Biochemist: A tryptophan sits on a helix beside a strand at this site on our target, a probable nicotinate-nucleotide adenylyltransferase from Pseudomonadota.

The target's sequence is: MTAPIGILGGTFDPIHNGHLRIAQEALEQCDLAEVRFVPCGTPPHRPAPKADAKARWEMLRLALNGHPDFLVDVHEIFRTDPCYTVDTLAALRAELGMQQPLCLILGGDAFLQLHTWHEWKRLFELAHIVVLQRAGSPPLGNAVNDADAALQEEYRARLAPGANALHEVPDGRIFVADMPALEISSTDIRRRCAEDKSVRYLVPDVVANYINTNSLYRTC

The starting minibinder, 65 residues long, is: MSELLKKMLEYAKELFEKMGIDLEKKDVTITQLSENKISYGIEDEPTFTFFADPETGELLFARIS

A model of the two together, with the target as the first chain:
């Protein structure tokens, strides 16, 4: 088996150091070949992004410059129909073949709501799921006990004891990794910009400069 | 050129228009890597690699490197 490829989806409005740390922790703890950032143009069940598609992918490109293992997939960001993760993974599977391990990278909170995602059980036919659980959060195994019953069943059936399982098969496992807590969110960054407050150290300097030069997030 | 390649180039052109990249004003090299995979080398831009559905030519993946 070749090393797994990580997939990190999101609106990235904007990309921030929290996203970058999640991607780096997944890369290192799962021994991934690379992480592909997949920005969404039309997020299902969420308000439209504040920055337009061009601005968001430009900030991603700037943020990832110089990292040889972080790539951007721009196909979805300019789409007008809803972005469903199952469709993204199906396209990647078609590109990469049936033997390439894929890892969908999620935070603990997103994982606990996975059962609400379009065709969520099919995700396991296409990829592994890697959950990055923040320090200070309840252990994911405990939090799952209060989650949807179908999600609990999948968790127990698929939980891997170590990252090596992600390398042995192309899909179907769940791996949980711990990471340091970073209290960084795009919503807080947008609010700070609207209040003329600095976002230094919340985003890479090149992203902060792009935001200022293009007057992004100045309202609301 | 093959019908599949024509469709891939049409989809790629649409994507570049949305990205604001005017191919007619730049030096562009298009390399066909396989029947359904093409690469764009564009002056002052990153390299784009497109992978397409072999039946429809619709882009399934576009990677920037």
């Amino acid at each position: 088996m070749t090393a797994p490829i990580g997939i990190l989806g999101g609106t990235f409005d904007p990309i921030h150091n929290g996203h970058l740390r999640i991607a780096q922790e997944a890369l290192e703890q799962c021994d991934l070949a690379e992480v592909r950032f997949v920005p969404c143009g039309t997020p299902p069940h969420r308000p439209a992004p504040k920055a337009d598609a061009k601005a968001r992918w430009e900030m991603l490109r700037l943020a990832l410059n110089g990292h040889p293992d972080f790539l951007v997939d721009v196909h979805e960001i300019f789409r007008t129909d809803p972005c469903y993760t199952v469709d993204t993974l199906a396209a990647l599977r078609a590109e990469l073949g049936m033997q390439q391990p894929l890892c969908l990278i999620l935070g603990g909170d997103a994982f606990l709501q996975l059962h609400t995602w379009h065709e969520w059980k099919r995700l396991f036919e296409l990829a592994h799921i890697v959950v990055l659980q923040r320090a200070g959060s309840p252990p994911l195994g405990n939090a799952v006990n209060d989650a949807d019953a179908a999600l609990q069943e999948e968790y127990r059936a698929r939980l891997a004891p170590g990252a090596n399982a992600l390398h042995e098969v192309p899909d179907g496992r769940i791996f949980v990794a711990d990471m340091p807590a970073l209290e960084i969110s795009s919503t807080d960054i947008r609010r700070r910009c609207a209040e003329d407050k600095s976002v230094r150290y919340l985003v890479p300097d090149v992203v902060a400069n792009y935001i200022n030069t293009n007057s992004l997030y100045r309202t609301c | 050129m093959s019908e599949l390649l024509k469709k891939m180039l049409e989809y790629a052109k649409e994507l570049f228009e949305k990205m604001g990249i005017d191919l007619e004003k730049k030096d562009v090299t298009i390399t066909q890597l396989s029947e359904n995979k093409i690469s764009y080398g564009i002056e002052d831009e990153p390299t784009f690699t497109f992978f397409a559905d072999p039946e429809t030519g619709e882009l399934l993946f576009a990677r920037i490197s």

How do they meet?

Structural biologist: Every structure and binding effect here is computed, and none is an experimental measurement. The binder's fourth strand pairs with the backbone of target Val72 and Val74. Its first helix lies against that tryptophan, Trp57, and target Phe78, while its third strand reaches target Ala94 and Glu95.

Biochemist: Each round alters the working design, the best binder so far. What does methionine in place of Pro46 do?

Structural biologist: That loop proline rests on target Arg61. The replacement is predicted to be harmless but no help, so proline stays. Methionine only grazes Arg61, and changes elsewhere may cancel: binder Ile21 reaches target Trp57, while binder Glu58 loses its salt bridge to target Arg79.

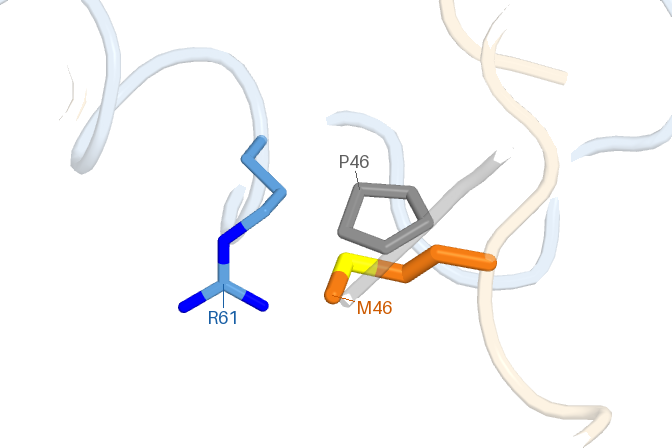
Methionine (orange) in place of Pro46 (gray), with target Arg61 (blue). The close-ups each come from a single predicted structure, whose polar contacts are dashed; some don't hold up in repeat predictions, and the text doesn't count them.

Biochemist: What about glutamine in place of Leu60, tyrosine in place of Phe61 and leucine in place of Ile64?

Structural biologist: All lie on the fourth strand. Leu60 brushes target His75 and Ala91, Phe61 contacts target Asp73, Leu92 and Glu95, and Ile64 sits against target Trp57 and Val74. The variant comes out behind in the prediction and is dropped. It has no reliable placement, so I cannot single out a cause.

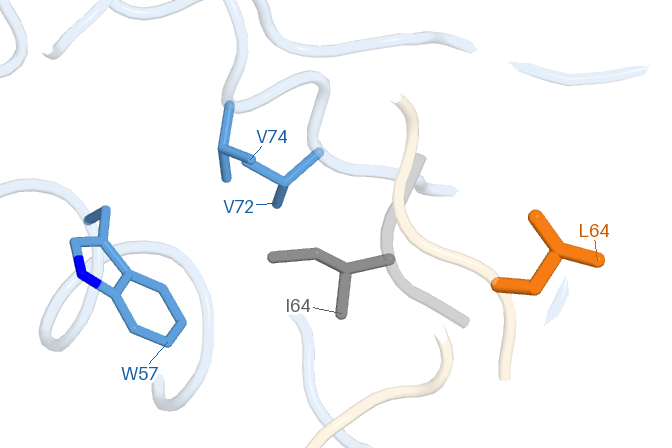
Leucine in place of Ile64, overlaid on the earlier pose, with target Trp57, Val72 and Val74.

Biochemist: And tyrosine in place of Met19, with lysine in place of Phe51?

Structural biologist: Met19, on the first helix, nestles against target Trp57, Val74 and Phe78; Phe51, on the third strand, covers target Ala94 and Glu95. Computed binding goes down, and both originals stay. The pose is uncertain, but a rigid ring may fit poorly where methionine can bend, or lysine may lack the packing surface of phenylalanine.

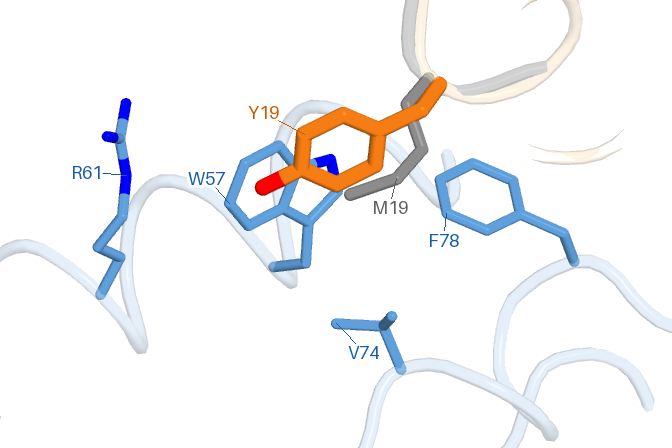
Tyrosine in place of Met19, overlaid on the earlier pose, with target Trp57, Val74 and Phe78.

Biochemist: How about tyrosine in place of Phe51 and valine in place of Phe61?

Structural biologist: Both original rings touch target Glu95 and its neighbours. This pair is favored by the calculation and enters the working design. Tyr51 hydrogen-bonds to the backbone of target Ala94, and both new residues contact Glu95. A backbone hydrogen bond to target His75 shifts from binder Leu59 to Leu60. Valine's preference for strands may help, though neither replacement is tested alone.

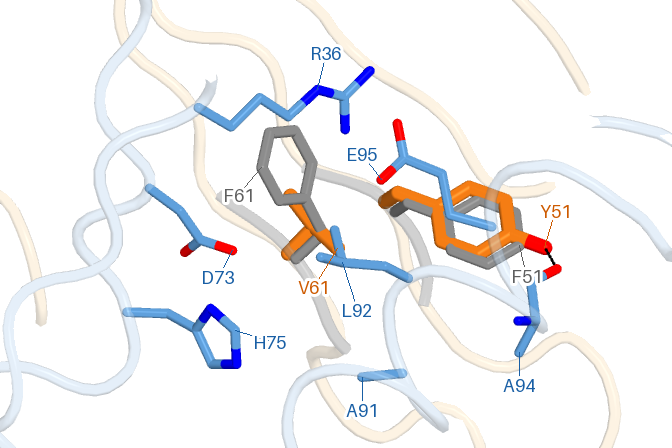
Valine in place of Phe61 and tyrosine in place of Phe51, with target Leu92, Ala94 and Glu95.

Biochemist: What happens with tyrosine in place of Ser65?

Structural biologist: This terminal serine makes only glancing contact with target Leu71. Tyrosine is predicted to weaken binding greatly and is discarded. Perhaps there is too little room for a ring, but no dependable pose shows that.

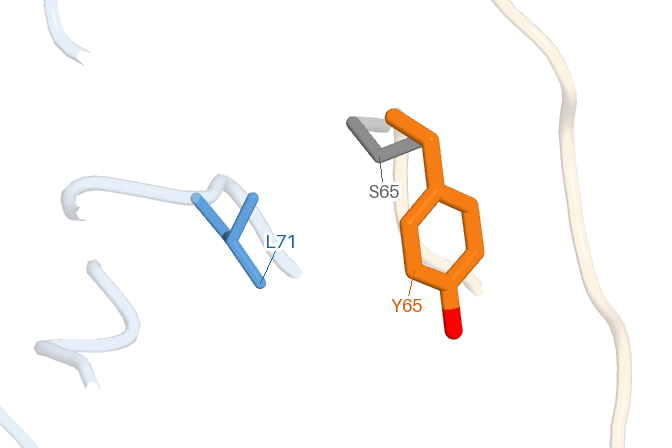
Tyrosine in place of Ser65, with target Leu71.

Biochemist: And lysine in place of both Gly20 and Pro46?

Structural biologist: Both are in loops, Gly20 just reaching target Lys54 and Pro46 lying against target Arg61. Computed binding falls sharply, so neither is kept. The binder's position is unresolved. Positive charges near positive target residues could be responsible, as could altered loop shapes.

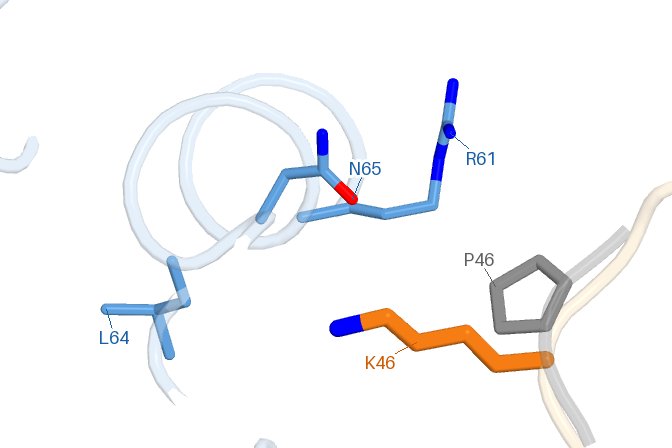
Lysine in place of Pro46, with target Arg61, Leu64 and Asn65.

Biochemist: What does threonine in place of Leu59 do?

Structural biologist: Leu59, just before the fourth strand, leans on target His75. The calculation strongly disfavors threonine, and leucine stays. Without a trustworthy pose, I can only suggest that a shorter, more polar side chain covers the histidine less well.

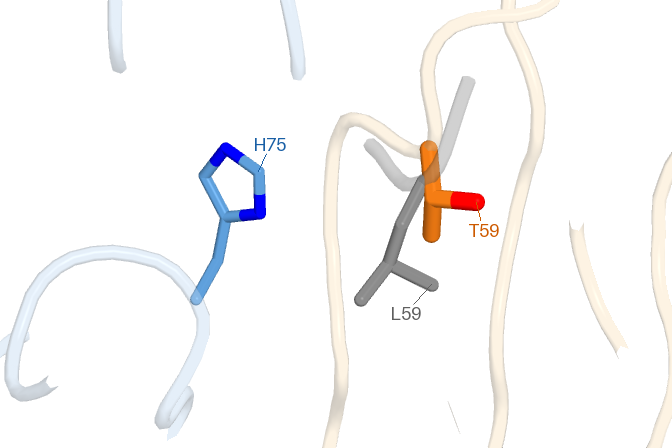
Threonine in place of Leu59, with target His75.

Biochemist: How does the design fare with tyrosine in place of Lys18 and aspartate in place of Arg63?

Structural biologist: Lys18, on the first helix, touches target Phe78. Arg63, on the fourth strand, contacts target Leu71, forms a salt bridge with target Glu95 and lies against the like-charged target Arg36. The pair is predicted to be very harmful and is dropped. No clear pose emerges. Aspartate might be repelled by target Asp73 and Glu95, but the tyrosine could also be responsible.

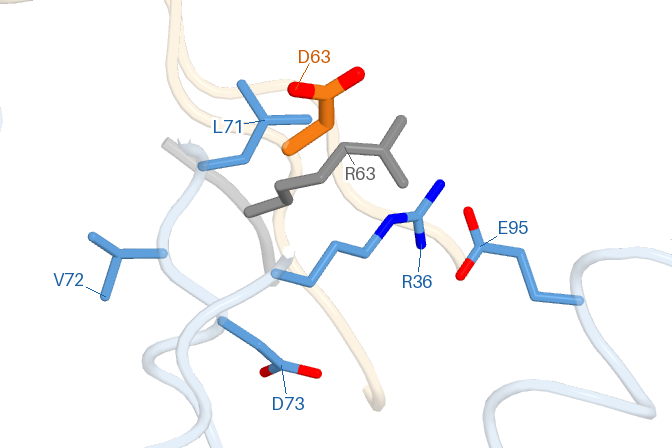
Aspartate in place of Arg63, overlaid on the earlier pose, with target Arg36, Asp73 and Glu95.

Biochemist: What about tyrosine in place of Ile64?

Structural biologist: Ile64 touches target Trp57 and Val74 while its backbone pairs with target Val72. Computed binding goes up a great deal, and tyrosine joins the working design. The pairing persists, the ring lies against target Trp57 and Arg61, and binder Phe48 now meets Trp57 too. A broad aromatic face probably suits the flat groups of tryptophan and arginine.

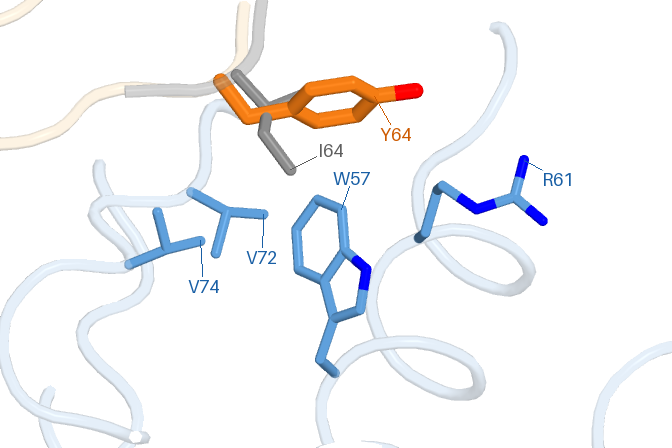
Tyrosine in place of Ile64, with target Trp57, Arg61, Val72 and Val74.

Biochemist: And valine in place of Arg63?

Structural biologist: The arginine now touches target Arg36, Leu71 and Asp73 and bridges to target Glu95. Valine comes out ahead in the prediction and is carried forward. It gives up the salt bridge but keeps the packing. Removing a positive charge beside Arg36 may help in this setting, as may a side chain suited to strands.

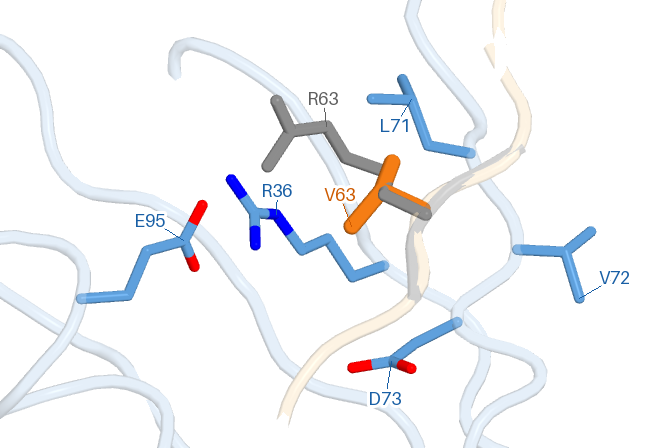
Valine in place of Arg63, with target Arg36, Leu71, Asp73 and Glu95.

Biochemist: This round has glutamine in place of Tyr11, phenylalanine in place of Tyr51 and threonine in place of Val61. What follows?

Structural biologist: Tyr11, on the first helix, has no lasting target contact. Tyr51 hydrogen-bonds to target Ala94, and Val61 touches target Ala91, Leu92 and Glu95. Together the replacements are predicted to strengthen binding, and all are kept. Gln11 stays off the interface, Phe51 retains the packing without the hydrogen bond, and Thr61 hydrogen-bonds to target Glu95. Threonine offers valine's branched shape with a hydroxyl, a plausible benefit, though its share is not isolated.

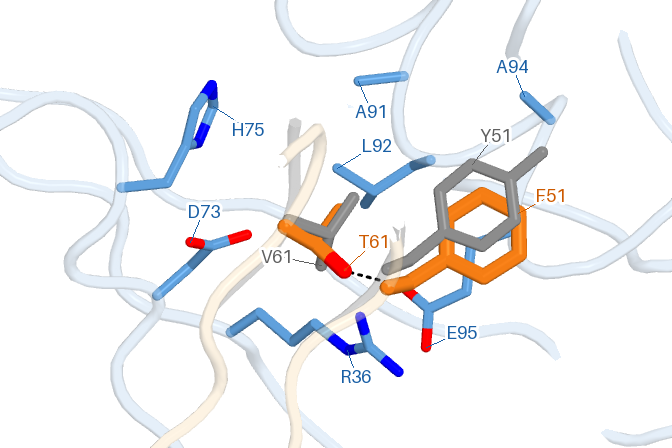
Threonine in place of Val61 and phenylalanine in place of Tyr51, with target Ala91, Ala94 and Glu95.

Biochemist: What does tyrosine in place of Ala62 do?

Structural biologist: Ala62 sits mid-strand against target Val74 and His75, its backbone hydrogen-bonded to target Asp73 and Val74. Tyrosine comes out far behind in the prediction, so alanine stays. The position keeps the same contacts, which leaves the loss unexplained. Binder Val63 does lose touch with target Asp73, so the bulk may disturb the strand's fit.

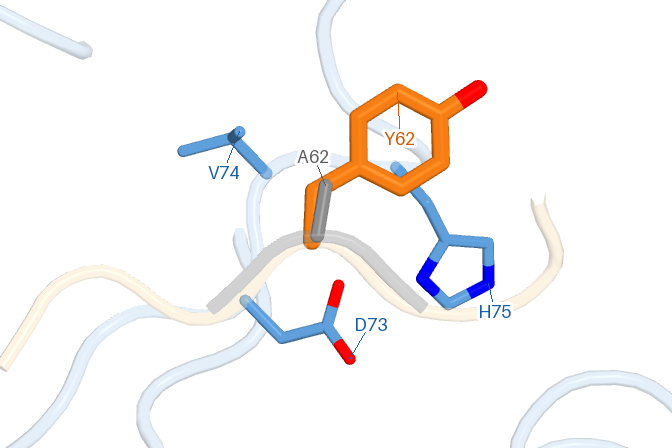
Tyrosine in place of Ala62, with target Asp73, Val74 and His75.

Biochemist: And aspartate in place of Tyr64?

Structural biologist: That ring spans target Trp57 and Arg61. Aspartate is predicted to weaken binding and is not adopted. It keeps the pairing with target Val72 and adds a hydrogen bond to that backbone, but the ring's contacts vanish, and binder Phe48 leaves Trp57. The added bond apparently cannot repay the lost packing.

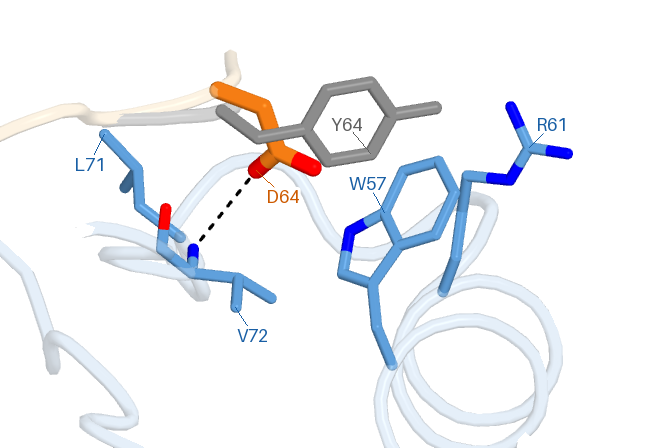
Aspartate in place of Tyr64, with target Trp57, Arg61 and Val72.

Biochemist: How about leucine in place of Met19 and serine in place of Glu24?

Structural biologist: Met19 still meets target Trp57, Val74 and Phe78, while Glu24, in a loop, has no regular target partner. Computed binding is about level, leaving the working design unchanged. Leucine reaches the same residues and serine stays clear, suggesting that another medium-sized hydrophobic side chain can serve at position 19.

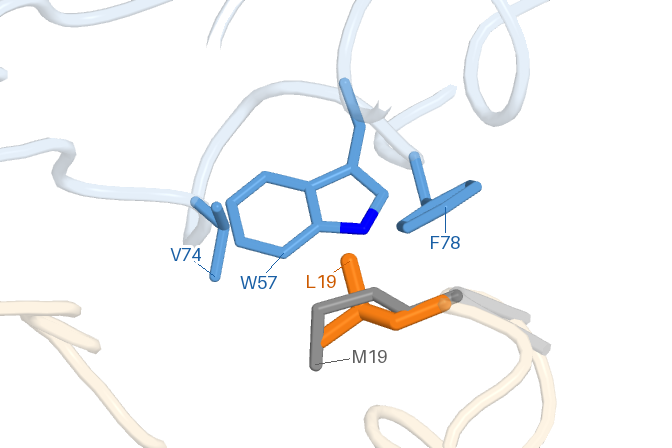
Leucine in place of Met19, with target Trp57, Val74 and Phe78.

Biochemist: What comes of arginine in place of Lys18 and asparagine in place of Tyr64?

Structural biologist: Lys18 rests on target Phe78, and Tyr64 on target Trp57 and Arg61. The combination is disfavored by the calculation and set aside. Arg18 adds a hydrogen bond to the backbone of target Phe78, and Asn64 to that of target Val72. Asparagine still touches Trp57, but target Arg61 loses both the ring and a salt bridge with binder Glu45. Given the aspartate result, losing the ring seems the likelier cause.

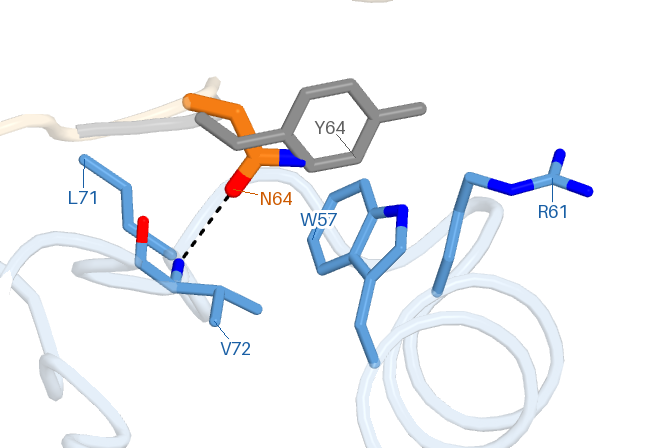
Asparagine in place of Tyr64, with target Trp57, Arg61 and Val72.

Biochemist: And arginine in place of Val63?

Structural biologist: Valine contacts target Leu71 and Asp73. The calculation finds little difference, so it stays. Arginine touches Leu71 and again approaches target Arg36, while binder Thr61 gains contact with target Leu92 and binder Tyr64 with target Val72. Those gains may offset any repulsion; valine's earlier advantage seems to depend on its surroundings.

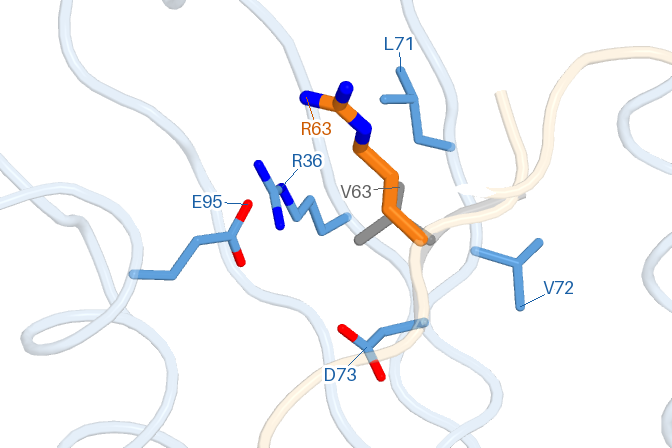
Arginine in place of Val63, with target Arg36, Leu71, Asp73 and Glu95.

Biochemist: Which design is best overall?

Structural biologist: The working design carrying Gln11, Thr61, Val63 and Tyr64, with Phe51 restored. It comes out far ahead of the start in the prediction, with a confidently modelled interface.

Its sequence is: MSELLKKMLEQAKELFEKMGIDLEKKDVTITQLSENKISYGIEDEPTFTFFADPETGELLTAVYS

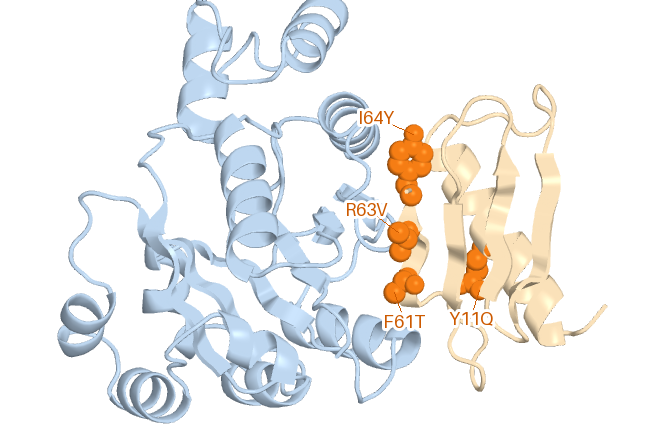
The final complex, with the target pale blue, the binder pale orange and side chains that differ from the start as orange spheres.

Biochemist: So what does this target want from a binder?

Structural biologist: The predictions favor a strand paired with the backbone of target Val72 and Val74. Along that binder strand, the clearest preferences are a tyrosine ring at 64, against target Trp57 and Arg61, and a small residue at 62. Compact, branched threonine fits at 61 beside target Glu95, though it arrives with other replacements. Valine suits 63, where arginine can also be tolerated.

Around the strand, the favored binder has methionine or leucine at 19 for target Trp57, Val74 and Phe78, an aromatic ring at 51 over target Ala94 and Glu95, and leucine at 59. The predictions argue against tyrosine at 62 or 65, threonine at 59, and, less separably, lysines at 20 and 46 near the target's positive residues. They also disfavor trading the ring at 64 for a short polar side chain, even one that adds a hydrogen bond.